Shaping a minibinder for the phage terminase small subunit

A methionine on a helix of the phage terminase small subunit marks one end of this binding site, with a glutamate-bearing helix further along. The starting binder, a 76-residue miniprotein with three helices, reaches both. All structures and outcomes here are computed predictions, and none was measured in an assay.

Target sequence: MALSPGMRHKQQVLAQLGAAQAATTGQATGLVANSLHLQLIALEQDMRRLKALARMNDKVAMKRDELFPKYRPYVDKYLELAALGTVYQNELFQRLIIWAFDIGDLDTAITWALLAIEQNQRTPGNIKRDWAHFTADTVLGWAEEQAALGHGVEPWFSRVFDKVRGTWRLNEQATAKWYKLAGCLLLRDKDGVARPSALADSATLEQADHWLALAEKTHSKIGVGTLRHKIAMRLRALNPE

Starting binder: LAEVDIDDPRELLEGYFYFRRLASYEAEPEDEIRARLERLKRRAKELVREALDNGDDEEARRVAETFRRHEELYES

This is the structural model for those sequences.
């Protein structure tokens, strides 16, 4: 989505003010230092610092311990303005959503991603998918990891799943993956493994099959046939004629 | 692309999800991202086998069992 004419004008004015300030005085003031233009200059320098780190864990640590805390106050201020109706494309906000996911702060990441969708924020230039697909894929991966460890996935799984089922228009493969995980979560045992044979509750087995059927209807190659067969066998065992 | 220590089970698992996110978010997965995903998947299968054979490290076992339960890690 292109910026509206008013948003392009605002961006141009902010850039011109920052450039004019630097050119005329050679000094930055506190007000100029807080402008979005100057924030993005600092962000670009810090992204170069991140790129220079070789190891993934070092990149994650810098984001978690230094960079996210550094920029959080600016994003908080923008979100206060946005709540009052002043919404514009904010590349710092866009980047920090991705960093919140990277550092594992799912509460912040999901909350901010949903706001970004409401605000029609673009994704950063290196992210080719829209925020709905980005968020859906990232939260799905997180939920899969947590489920495999036997950990809970709520409330974030359901909050995003409601969007996937409702207003988001994700592609068929992405949507089917969500249905499949919803079914598998109902079937998981204490070790995080989907085991229909370990369940005694027919209602839970039927609800799980409902989600798996939707997954298969949405994307026929999603791969739920064996699991659905096991559910059917378990239901027969629980309800003999 | 970032480096991942493929002999550390926790870092390997985190790296797998990291590169899966990258592959999912780009307009198209680059050959390098895809190649790294395949290398991580191959290493994960090796760790699962090693954990099953030895059973000597609870974290390696837990990570290997996590890999075993993910369908994407076991697809050829």
């Amino acid at each position: 989505m292109a910026l509206s004419p008013g948003m392009r004008h605002k961006q141009q004015v902010l850039a011109q003010l920052g450039a004019a300030q630097a050119a005329t005085t050679g000094q930055a003031t506190g007000l100029v230092a807080n402008s979005l233009h100057l924030q993005l200059i600092a962000l670009e320098q810090d992204m170069r610092r991140l790129k220079a780190l070789a190891r993934m864990n070092d990149k994650v640590a810098m984001k978690r311990d230094e960079l996210f805390p550094k920029y959080r106050p600016y994003v908080d201020k923008y979100l206060e303005l946005a709540a009052l109706g002043t919404v514009y494309q904010n590349e710092l906000f866009q980047r920090l959503i991705i960093w919140a996911f990277d550092i594992g702060d799912l509460d912040t990441a999901i909350t901010w991603a949903l706001l970004a969708i409401e605000q029609n924020q673009r994704t950063p230039g290196n992210i080719k998918r829209d925020w709905a697909h980005f968020t859906a894929d990232t939260v799905l991966g997180w939920a899969e990891e947590q489920a495999a460890l036997g950990h809970g996935v709520e409330p974030w799984f359901s909050r995003v799943f409601d969007k996937v089922r409702g207003t988001w228009r994700l592609n068929e493969q992405a949507t089917a993956k969500w249905y499949k995980l919803a079914g598998c979560l109902l079937l998981r045992d204490k070790d995080g493994v989907a085991r229909p044979s370990a369940l005694a509750d027919s209602a839970t087995l039927e609800q799980a099959d409902h989600w798996l059927a939707l997954a298969e209807k949405t994307h026929s190659k999603i791969g739920v046939g064996t699991l659905r067969h096991k559910i059917a066998m378990r239901l027969r065992a629980l309800n003999p004629e | 692309l970032a480096e991942v220590d493929i002999d550390d089970p926790r870092e390997l698992l985190e790296g797998y999800f990291y590169f899966r996110r990258l592959a999912s978010y780009e307009a198209e997965p680059e050959d390098e991202i895809r190649a790294r995903l395949e290398r991580l998947k191959r290493r994960a299968k090796e760790l699962v086998r090693e954990a099953l054979d030895n059973g000597d490290d609870e974290e390696a076992r837990r990570v290997a069992e996590t890999f075993r339960r993910h369908e994407e890690l076991y697809e050829s």

Each round mutates the current lead, the best binder so far, beginning with this one.

Round 1 makes E3D and Y18A. The binder's E3, in the opening loop, forms backbone hydrogen bonds with target A54 and M56, and its Y18, in helix 1, rests on M56. How do these mutations alter the interaction?

Result: It is predicted to weaken, with no reliable placement of the binder. Either mutation could be responsible.

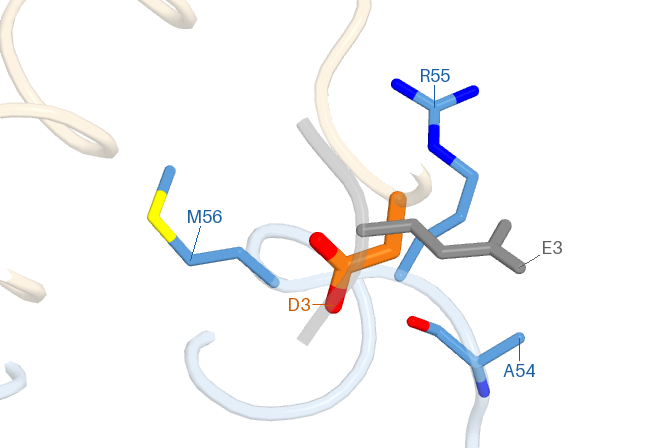
E3D overlaid on the lead's pose, with the old side chain gray, the new one orange and target A54, R55 and M56 blue. Dashes in these pictures mark polar contacts in a single prediction; the text counts only contacts that most of the models share.

Round 2 makes L13F and R21N in helix 1. L13 has no lasting target contact, while R21 grazes target D102 and T138. Is this a gain or a loss for binding?

Result: A predicted loss. No clear binding mode emerges, and such sparse original contacts do not explain why.

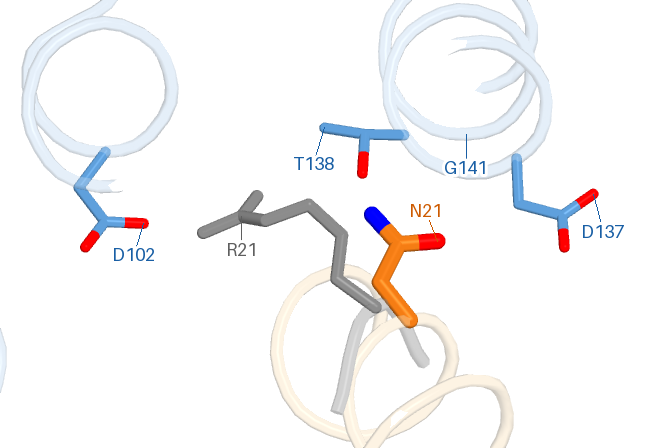
R21N beside target D102, D137, T138 and G141.

Round 3 makes Y18Q, replacing the ring that lies against target M56. True or false: this variant binds less tightly than the current lead?

Result: True, as modelled, and its placement is uncertain. Polar glutamine is probably a poorer partner for methionine than a broad aromatic face.

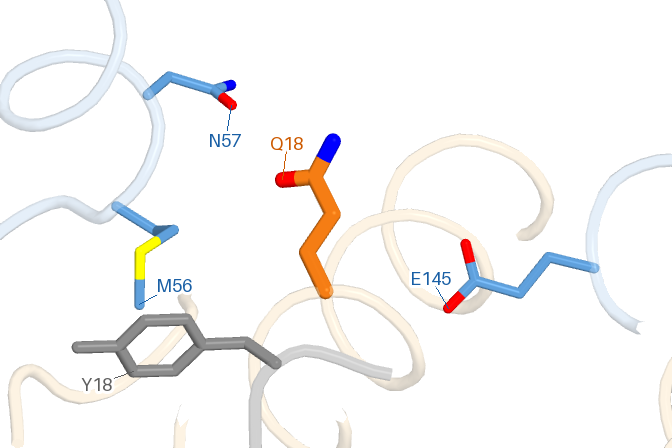
Y18Q beside target M56, N57 and E145.

Round 4 makes D5Q and Y25V. Loop residue D5 brushes target R55, and Y25 in helix 1 nestles against target I127, F134 and T138. What happens to the interaction?

Result: The computed interaction diminishes, leaving no convincing pose. Valine may be too short for that largely hydrophobic patch, though D5Q could contribute.

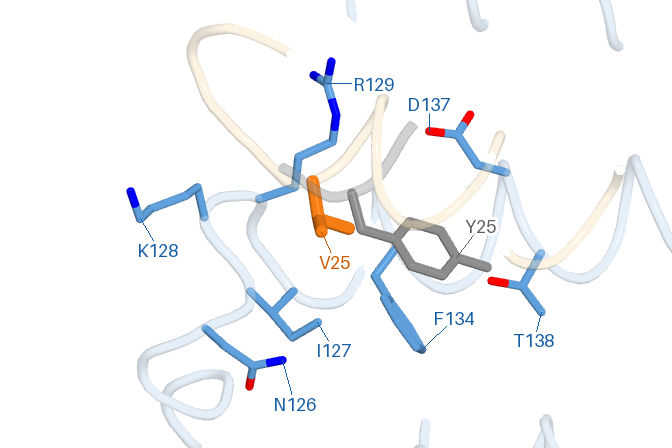
Y25V overlaid on the lead's pose, near target I127, F134 and T138.

Round 5 makes D5W alone, at the aspartate that skims target R55. Does binding gain or lose?

Result: It is expected to lose, and no dependable complex emerges. Trading a negative charge near arginine for a bulky ring may be the cost.

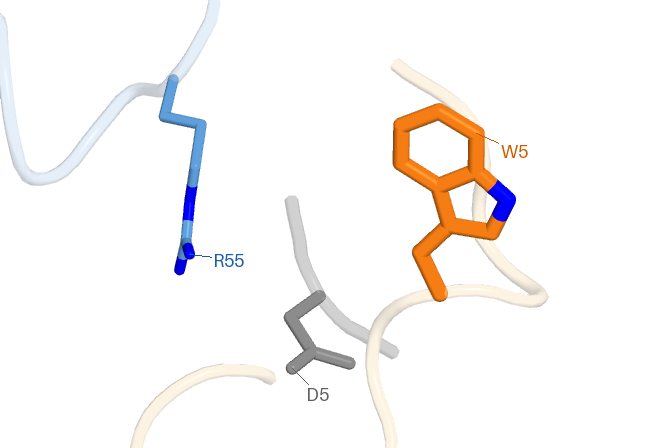
D5W overlaid on the lead's pose, near target R55.

Round 6 makes E3D and E71I. E3 pairs with the target backbone at A54 and M56, while E71 in helix 3 has no regular partner. True or false: binding is weaker than the current lead's?

Result: True, by prediction. The pose is unresolved, and the two effects cannot be separated.

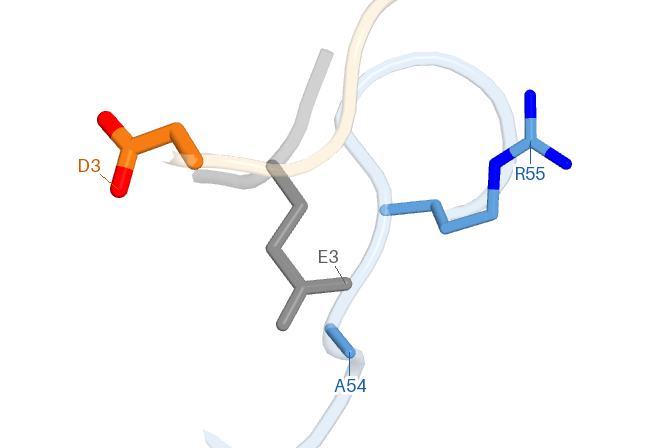
E3D overlaid on the lead's pose, near target A54 and R55.

Round 7 makes R20M and R21Q in helix 1. R20 forms a salt bridge with target E144, and R21 lightly meets target D102 and T138. How does the interaction respond?

Result: It weakens in the model, with no trustworthy placement. Removing two positive charges from beside an acidic surface is a plausible cause.

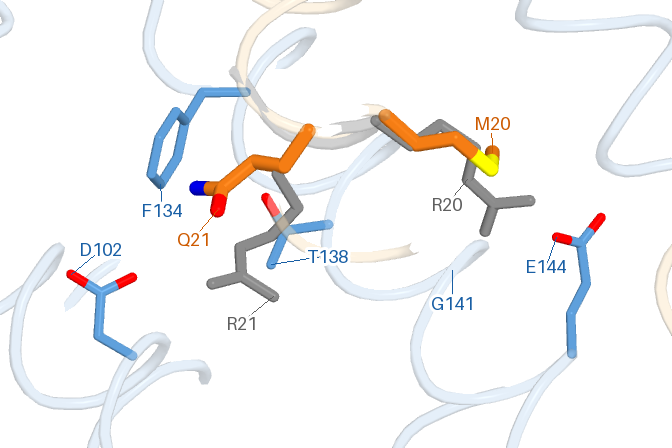
R20M and R21Q overlaid on the lead's pose, near target D102, T138 and E144.

Round 8 makes E3N and Y25D. E3 bonds to the backbone of target A54 and M56, and Y25 covers target I127, F134 and T138. Is that a gain or a loss?

Result: A computed loss, without a settled pose. Charged aspartate probably suits the hydrophobic patch poorly, but E3N may also matter.

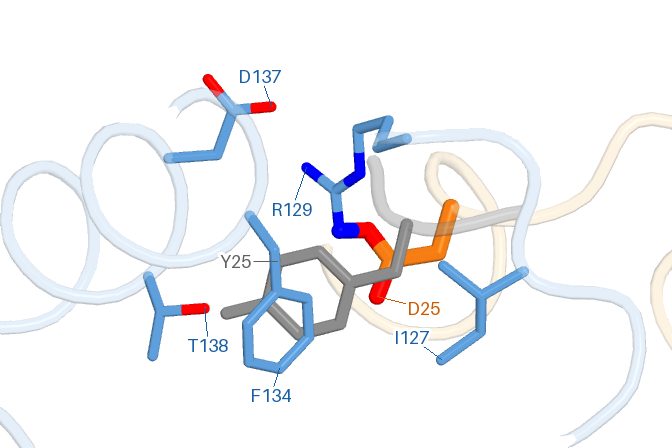
Y25D beside target I127, F134 and T138.

Round 9 makes H70F, still on the starting binder. H70, in helix 3, sits against target E144 and A148. True or false: this variant binds less tightly?

Result: False; it is predicted to bind far more tightly and becomes the current lead. F70 keeps those contacts and adds target E145, which also gains a salt bridge from binder R20. The nonpolar ring likely fits better against alanine and the carbon stems of the glutamates.

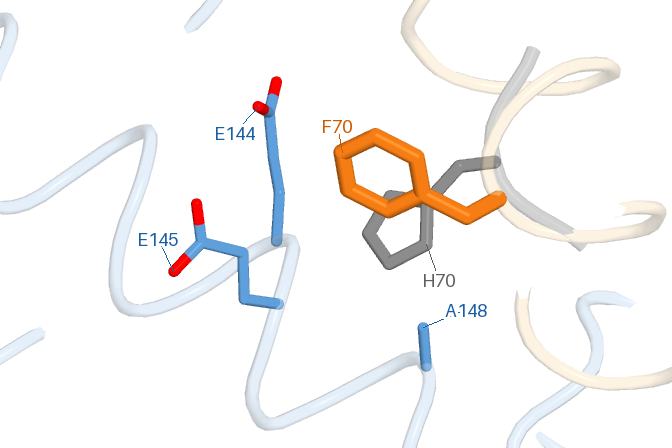
H70F beside target E144, E145 and A148.

Round 10 makes R69I in helix 3, where the arginine leans on target V193. How does this alter the interaction?

Result: The predicted interaction falls sharply, and the pose becomes unreliable. The contacts offer no explanation, since isoleucine ordinarily suits a valine neighbour.

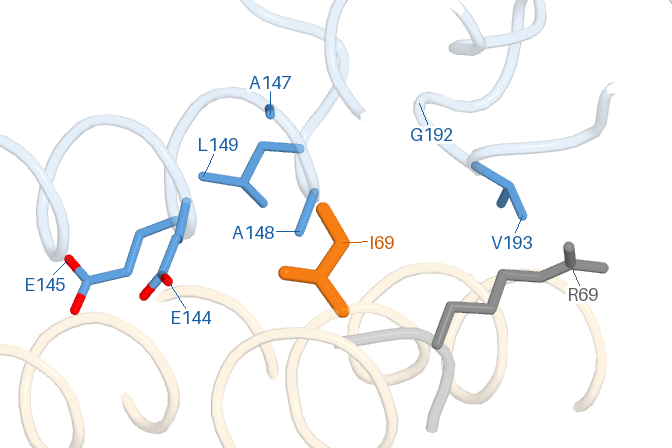
R69I overlaid on the lead's pose, near target A148, G192 and V193.

Round 11 makes E3Y. The glutamate touches target A54, and its backbone bonds to A54 and M56. Is this a gain or a loss for binding?

Result: A large predicted loss, with no clear pose. The aromatic ring may disturb how the loop lies along the target.

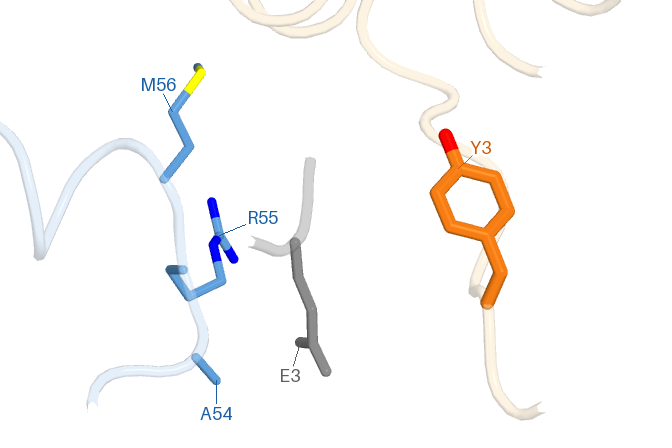
E3Y overlaid on the lead's pose, near target A54, R55 and M56.

Round 12 makes E3R, at the same link to target A54 and M56. True or false: binding is looser than the current lead's?

Result: False; modelled binding is roughly equal, so the lead stays. R3 keeps the backbone bonds and lies against target A54 and R55, despite the latter's like charge. A negative charge therefore seems unnecessary here.

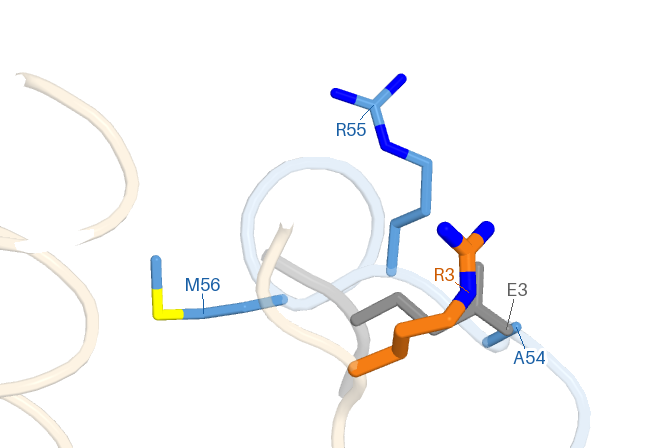
E3R beside target A54, R55 and M56.

Round 13 makes L1V and F70A. L1, at the chain's tip, just reaches target A54, while F70 presses on target E144, E145 and A148. What happens to the interaction?

Result: It is greatly diminished in the prediction, with no secure placement. Losing the ring's packing is the likelier cause, although L1V is not tested alone.

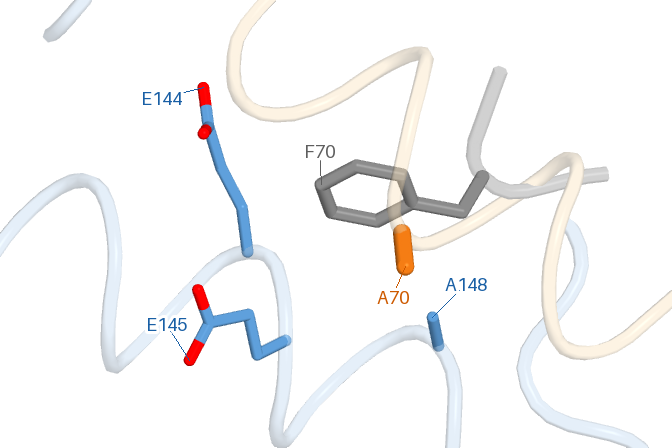
F70A overlaid on the lead's pose, near target E144, E145 and A148.

Round 14 makes E3D by itself, shortening the residue whose backbone meets target A54 and M56. Does binding gain or lose?

Result: Computed binding loses heavily, and the pose is uncertain. Charge is unchanged, so aspartate's different backbone preferences may be unsettling this lead's loop.

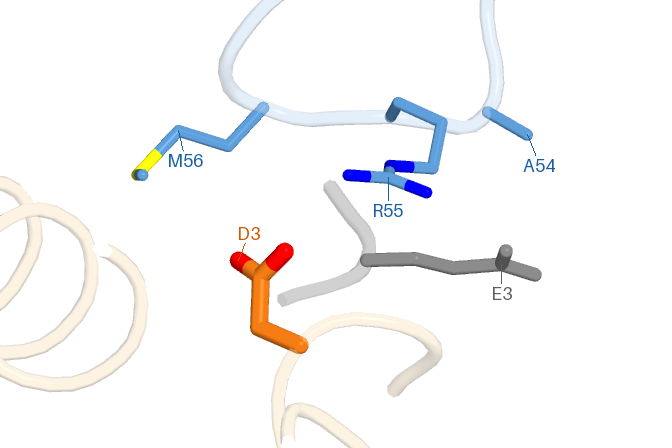
E3D overlaid on the lead's pose, near target A54, R55 and M56.

Round 15 makes P29D in the loop between helices 1 and 2, where proline has no persistent target contact. True or false: this variant binds less tightly?

Result: False; it is expected to bind more tightly, and P29D joins H70F in the lead. D29 has no stable contact either, but binder E26 now meets target N126. Replacing rigid proline may let the loop settle closer.

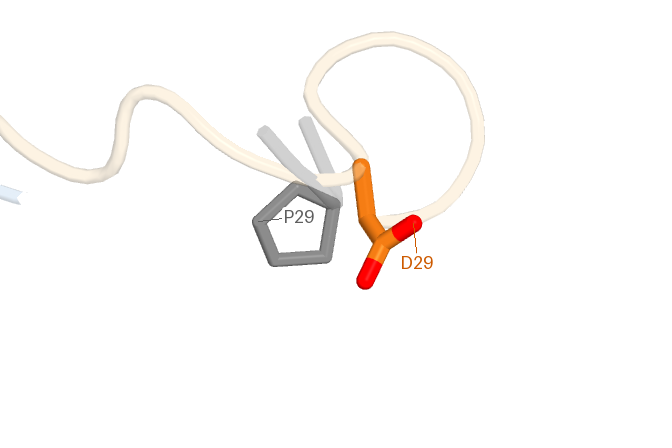
P29D, with no target residue close enough to draw.

Round 16 makes E3D on this updated lead, where E3 still bonds to target A54 and M56. How does the interaction change?

Result: It drops steeply in the model, again without a dependable pose. The opening loop apparently remains sensitive to aspartate.

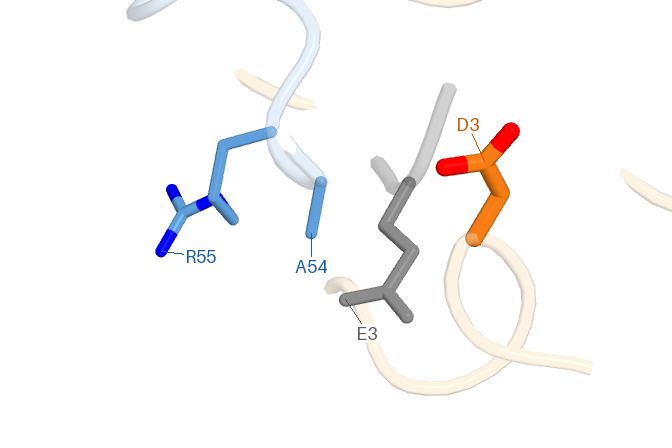
E3D overlaid on the lead's pose, near target A54 and R55.

Round 17 makes L52A and R69I. L52, in helix 2, has no consistent target contact, and R69 rests on target V193. Is the pair a gain or a loss?

Result: A predicted gain, and both are carried forward. I69 contacts target A148, G192 and V193, while binder Y74 gains target A147, A148 and C184. Target M56 loses its backbone bond to binder E3 and its contact with binder V4. Better hydrophobic packing along helix 3 may outweigh those losses. Yet R69I alone fares badly in round 10, so its effect seems to depend on L52A, P29D or both.

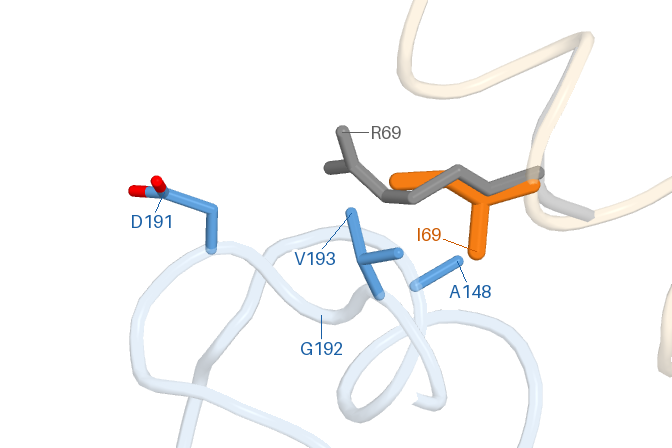
R69I beside target A148, D191, G192 and V193.

Round 18 makes E3D and G55S. E3 now touches and bonds to target A54 only, and the binder's loop residue G55 has no steady partner. True or false: this variant binds less tightly than the current lead?

Result: False; predicted binding is about equal, and the lead stays. D3 keeps the A54 contacts, and S55 gains none. Aspartate may be tolerable once the M56 bond is gone, though compensation by G55S is possible.

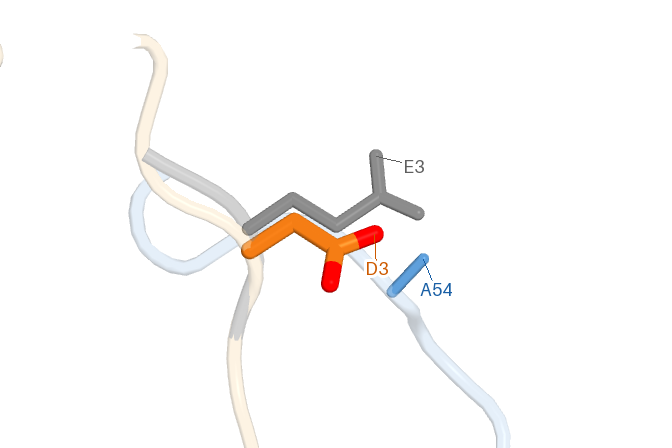
E3D beside target A54.

The best design overall carries P29D, L52A, R69I and H70F. It is predicted to bind far better than the start, with a confidently modelled interface.

Final binder: LAEVDIDDPRELLEGYFYFRRLASYEAEDEDEIRARLERLKRRAKELVREAADNGDDEEARRVAETFRIFEELYES

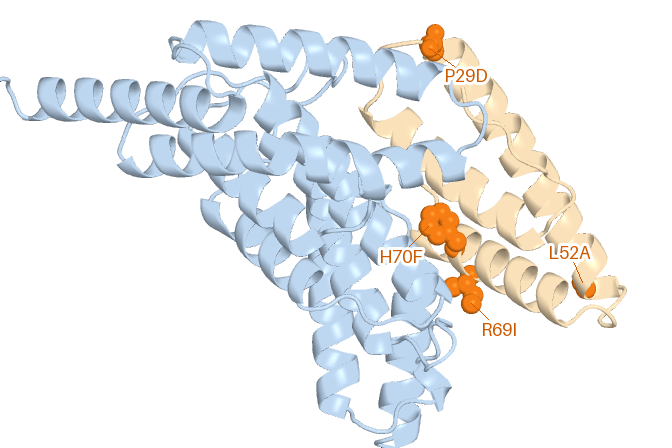
The final complex, with the target pale blue, the binder pale orange and the side chains changed from the start as orange spheres.

What does this target want from a binder? The predictions favor a hydrophobic face on helix 3, gathered around target A148. Phenylalanine at binder position 70 has the clearest support, with T66 and Y74 packing nearby. Isoleucine at 69 is favored only in the design that also has A52 and D29.

On helix 1, the favored design keeps aromatic Y18 against target M56, aromatic Y25 against target I127 and F134, and positive R20 opposite target E144, though of these only position 18 is tested alone. In the following loop, aspartate is preferred to proline at 29, and neighbouring residues engage target N126 and K128.

Binder position 3 holds target A54 through its backbone, yet its side chain matters: glutamate or arginine serves, tyrosine does not, and aspartate is risky. The predictions also discourage tryptophan at 5, shrinking the interface rings at 18, 25 and 70, and removing the arginines at 20 and 21 together.